The starting design was a 73-residue minibinder that lay against an SCP2 domain-containing protein from Bacillaceae, mainly through its first and fourth helices.

Target sequence: MRERIDRFASEIQNKKHVLLLVNKLELCLKIEAESGTFYLSFKDGRVDFHETCMHAGYTASISGKDALLEQLFDGDLKLRQGVNMNHISTDCPFRSQLVLESLFYLARPLPV

Starting design: SNISDKALRKIVYTLRGVIGGEASPEEAKKELEKIKKEAEKAGEEDAVKAVEEAIKIIHSRKKLVKLIAKILQ

In silico complex, binder last:
């Protein structure tokens, strides 16, 4: 679980065109998995991964089983599909869900 | 922007497919023309403008990502 989230954060930071999408997202995301609780901060065009609660707390959460959350971070499961099928639980607003879904998808290796 | 959630999702999914290499620009233009006709019938002027811009920039990944960021604002 931890390794997948860290890889996602690293991939987003290394893709300049994808960072334009992060600039429109201000979110501290709590990720509640079977294996533990993790945090992603989307602020000021940056994505930062934390394993402890930040001082300011979190603004939204996603919850699910490890296998499904790993598929989500790998870009193999669409966030909207996971929510509609009750595999993923979230309180993110719809437009934030579309931004996150786009980030999960675009963090995958792209053809050259 | 004043784009309905339904139109927004359709536009974002289409552009994302081009950016990710899963759809050709030609395939995406066909889908964008369908979305444009639907938006015109619904009177969604901002959705029409977004689709027209998307067609114009369809070959540029950077511009497409910028457009997605703009319309999800």

On binder helix 1, D5 and L8 met the target's F94, R95 and L98, while Y13, R16 and I19 covered its E101, S102, Y105 and L106. Helix 4 ran past the target's H17, L21 and K24 and reached its L98 and V99. All structures were computed, and every outcome was a prediction drawn from them rather than a measurement. Each mutant was compared with the working design, the best sequence up to that point.

## I68Y in helix 4

Following I68Y, the binder was predicted to hold the target less tightly. Tyrosine kept isoleucine's contact with target L21 and formed a hydrogen bond to target S102, but binder R16 lost its own bond to that serine. Competition for one partner may explain the decline.

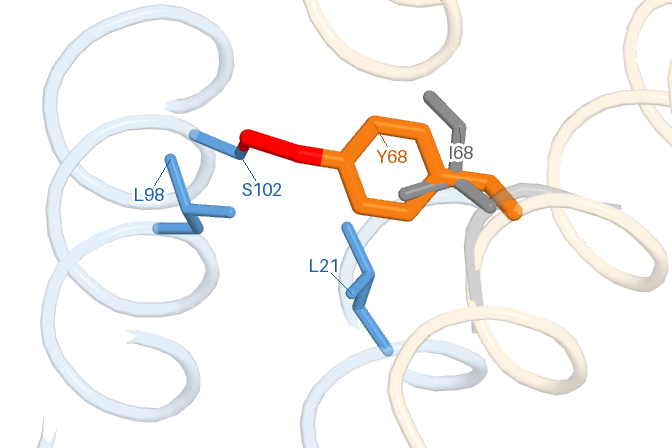
I68Y, with the old side chain in gray, the new one in orange and target L21, L98 and S102 in blue. Only one of the repeated predictions is pictured each time, with dashes for its possible hydrogen bonds; the text goes by what most predictions agree on, which may be fewer bonds.

## A69Y in helix 4

In a word, the predicted effect of A69Y was neutral. Tyrosine still met target L21 and K24 and added a hydrogen bond to the K24 backbone. Binder Q73 lost its contact with K24, however, and binder R61 exchanged target P111 for H17, so gains and losses may have cancelled.

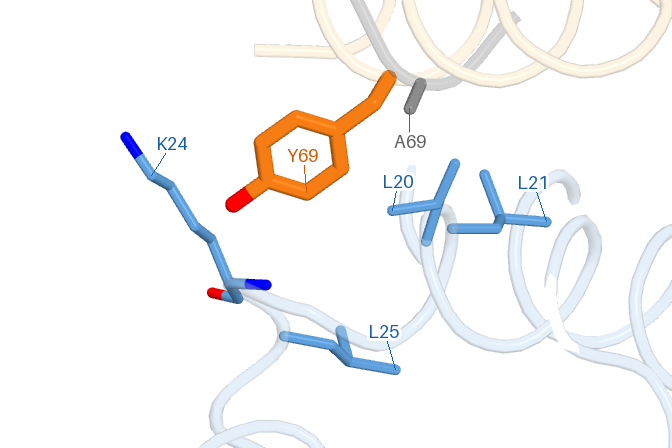
A69Y beside target L20, L21, K24 and L25.

## R16W in helix 1

The R16W mutant looked, in the model, like a worse binder than the working design. Tryptophan stayed against target E101, S102 and Y105 and hydrogen-bonded to the latter two, but this apparently could not replace arginine's salt bridge to E101.

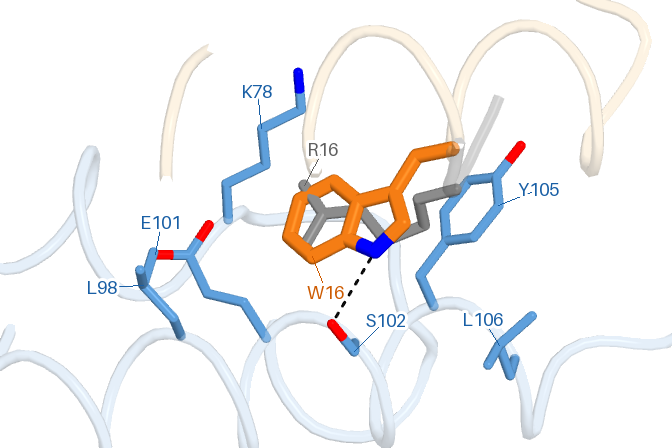
R16W with target K78, E101, S102 and Y105.

## G20I in helix 1

Once G20I was introduced, the computed interaction weakened. Isoleucine rested against target Y105 and L110, which glycine had only grazed. The added contact did not explain the result.

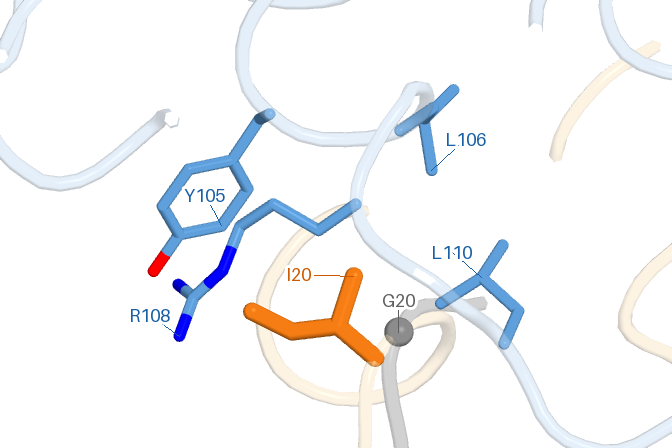
G20I near target Y105, L106, R108 and L110.

## R9Q in helix 1

Carrying R9Q, the binder was predicted to bind far more strongly, and this mutant became the working design. Arginine had hardly reached target F94 and L98, whereas glutamine settled against both. A shorter, neutral side chain probably suited this hydrophobic patch, especially with the target's positively charged R80 and R95 in the same site.

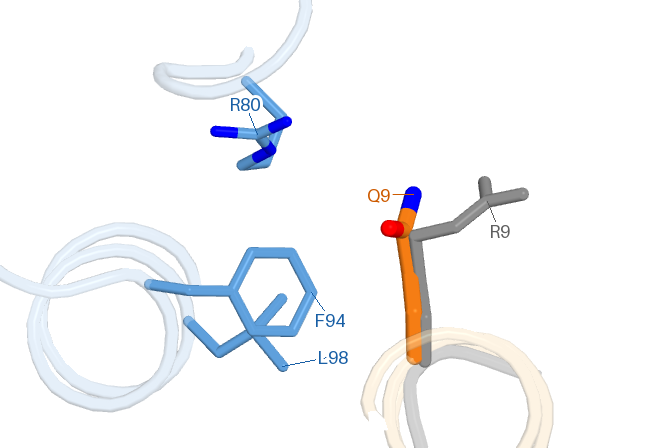
R9Q with target R80, F94 and L98.

## Y13F in helix 1

Given Y13F, the mutant was expected to fall short of the working design. Tyrosine had touched target E101 and hydrogen-bonded to it, while phenylalanine leaned on target K78 instead. Binder E22 gained a salt bridge to target R108, but this apparently did not offset the missing hydroxyl.

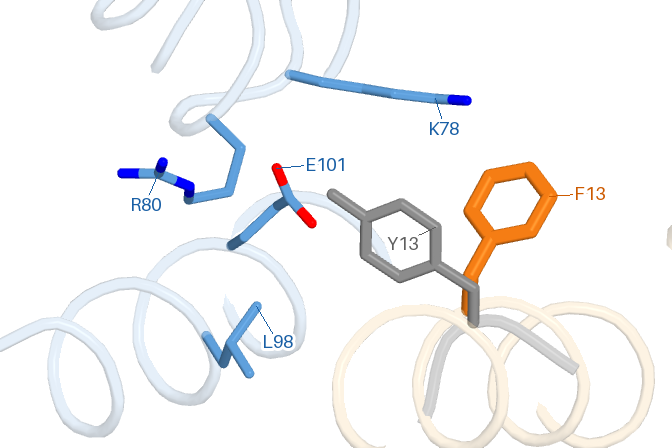
Y13F among target K78, R80, L98 and E101.

## L72F in helix 4

The modelled L72F mutant looked neither better nor worse than the working design. The ring kept leucine's contacts with target L98 and V99 and also reached L21. Target R95 meanwhile lost hydrogen bonds to the binder backbone and gained a salt bridge to binder D5, suggesting an even trade.

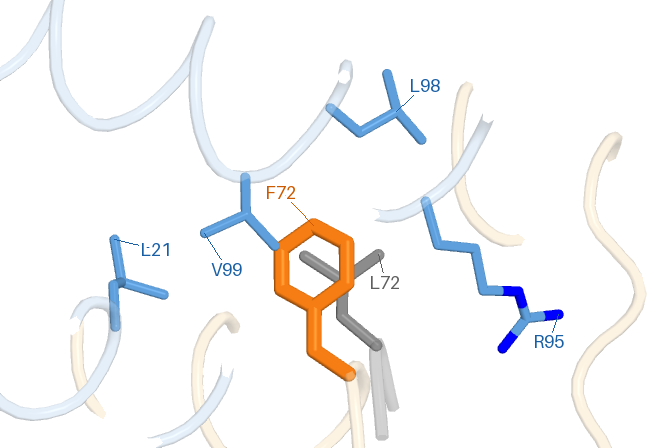
L72F with target L21, R95, L98 and V99.

## I19V in helix 1

Once I19V was introduced, the predicted interaction strengthened, and the mutation joined R9Q in the working design. Both side chains lay against target L106. Valine, one carbon smaller, may have fitted more comfortably, although the contacts showed no difference.

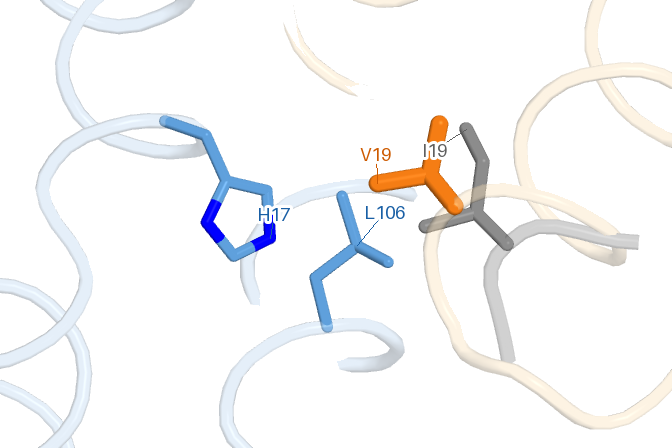
I19V beside target H17 and L106.

## R16L in helix 1

Carrying R16L, the binder was probably weaker than the working design, by the model's estimate. Leucine contacted target S102, Y105 and L106 and removed a positive charge from beside target K78. It also gave up the E101 salt bridge and S102 hydrogen bond, which seemingly mattered more.

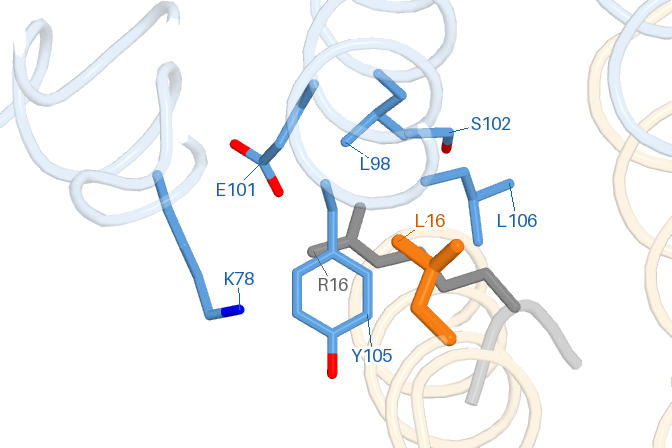
R16L among target K78, E101, S102, Y105 and L106.

## L72A in helix 4

Given L72A, the mutant was expected to equal the working design. Alanine surrendered most of leucine's contact with target R95, L98 and V99. Other binder residues may have compensated, as S1 and D5 formed polar links to R95 and V12 met L98.

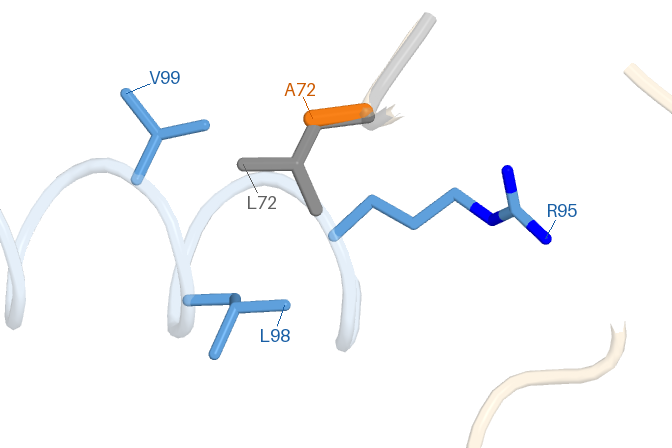
L72A near target R95, L98 and V99.

## R16T in helix 1

Following R16T, the binder was predicted to bind far less tightly. Like leucine, threonine touched target S102, Y105 and L106 without arginine's bonds to E101 and S102. Its smaller side chain may have filled the vacated space less well, deepening the loss.

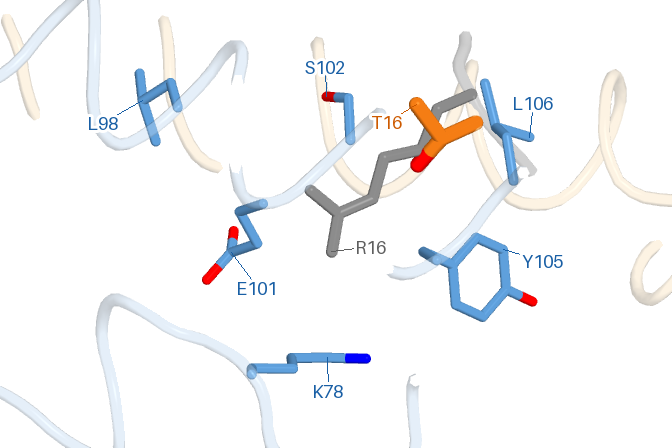
R16T with target E101, S102, Y105 and L106.

## G21I in the loop after helix 1

The computed verdict on G21I was, in a word, neutral. Glycine had brushed target P111, and isoleucine only skimmed L110 and P111. The position was probably too peripheral to bury a hydrophobic side chain.

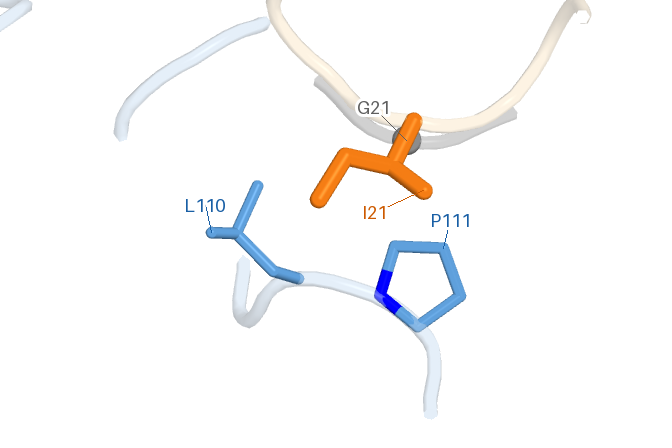
G21I beside target L110 and P111.

## S1T at the N-terminus

The S1T mutant looked much like the working design in predicted binding. Serine and threonine both made only marginal contact with target R95, so the added methyl group presumably had little to act on.

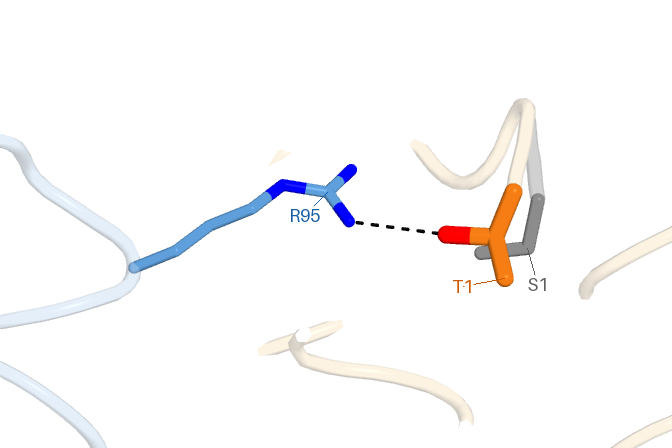
S1T near target R95.

## L72D in helix 4

Once L72D was introduced, the modelled interaction weakened. Aspartate remained against target R95 and V99 but lost L98, and it formed no salt bridge to R95. Since alanine had been tolerated, the likely cost was placing a charge beside hydrophobic residues.

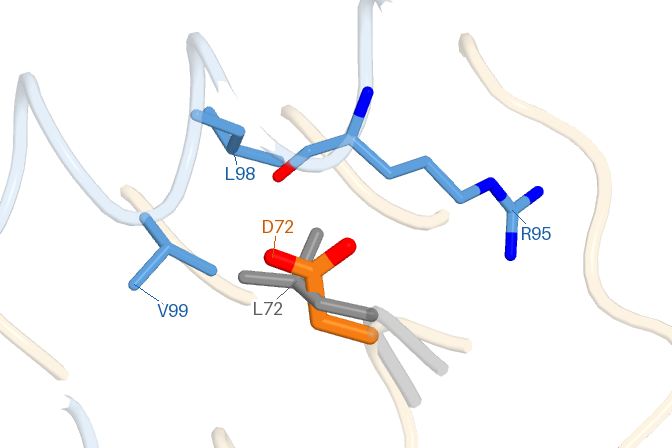
L72D with target R95, L98 and V99.

## L8F in helix 1

Carrying L8F, the binder was predicted to be far weaker than the working design. Phenylalanine met target R95 and L98 as leucine had, but binder I71 lost its backbone hydrogen bond to R95 and binder L72 lost contact with L98. Despite some gains along helix 1, the ring may have crowded the place where both helices met the target.

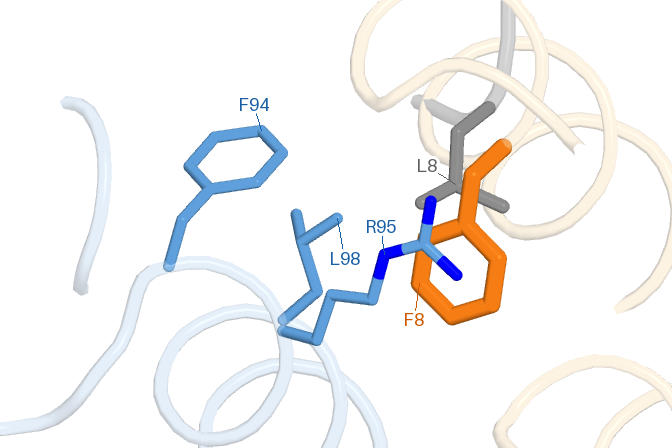
L8F beside target F94, R95 and L98.

## Q73A at the C-terminus

Given Q73A, the mutant was expected to match the working design. Glutamine had rested against target K24, while alanine merely grazed R95. That terminal contact appeared to contribute little.

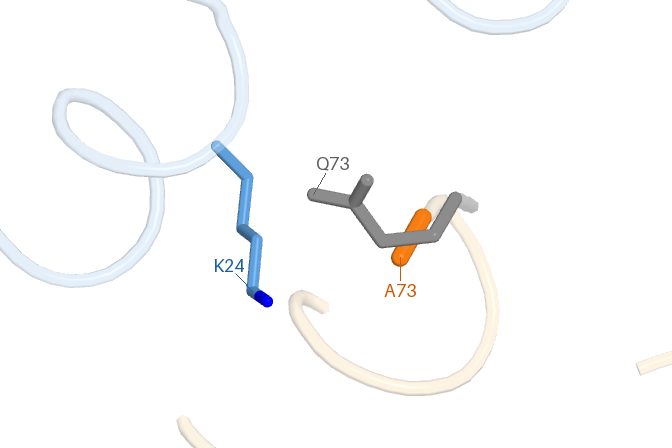
Q73A near target K24.

## A69I in helix 4

Following A69I, the binder was predicted to bind about as tightly as before. Isoleucine added target L20 to alanine's contacts with L21 and K24, but binder K62 lost L20 and binder L72 lost target V99. As with tyrosine, extra bulk seemed only to redistribute contacts.

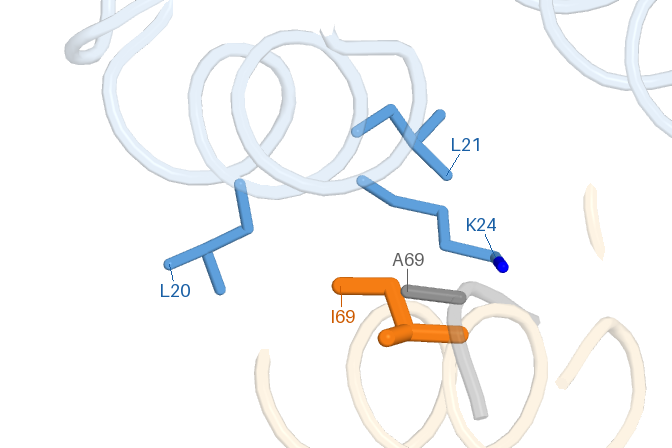
A69I with target L20, L21 and K24.

## I68M in helix 4

In a word, the prediction for I68M was better, and the mutation was kept. In the working design, isoleucine had only light contact with target L21, whereas methionine nestled against it. The flexible, unbranched chain probably reached this leucine without competing for target S102, as tyrosine appeared to have done.

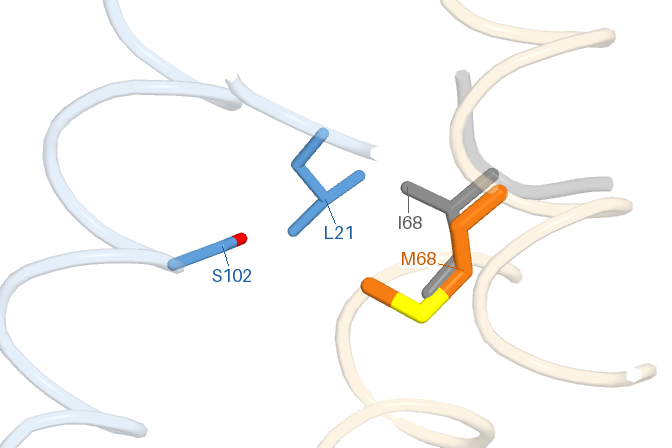
I68M beside target L21 and S102.

## The resulting design

The best design combined R9Q, I19V and I68M. It was predicted to bind far better than the start, with a confidently modelled interface.

Final design: SNISDKALQKIVYTLRGVVGGEASPEEAKKELEKIKKEAEKAGEEDAVKAVEEAIKIIHSRKKLVKLMAKILQ

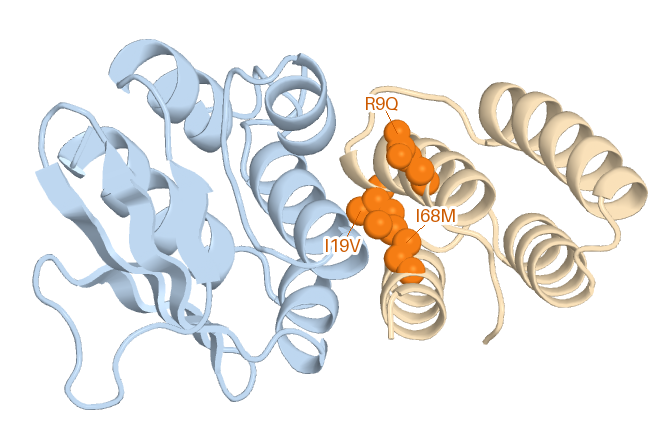
The final complex, with the target in pale blue, the binder in pale orange and the side chains that differ from the start as orange spheres.

The predictions favored an interface carried largely by binder helix 1. Against the target's F94, R95 and L98, they preferred leucine to an aromatic ring at position 8 and neutral glutamine to arginine at 9. Target E101 called for polar partners: the tyrosine hydroxyl at binder position 13 and arginine at 16, where every replacement tried lost the salt bridge and fared worse. Toward target Y105 and L106, smaller residues were favored, with valine at 19 and glycine at 20 each outperforming isoleucine.

On binder helix 4, the predictions favored methionine at 68 against target L21 and disfavored tyrosine there. Position 72 accepted small or large nonpolar side chains, but aspartate was best avoided. The mutations tried at binder positions 1, 21, 69 and 73 offered no predicted advantage.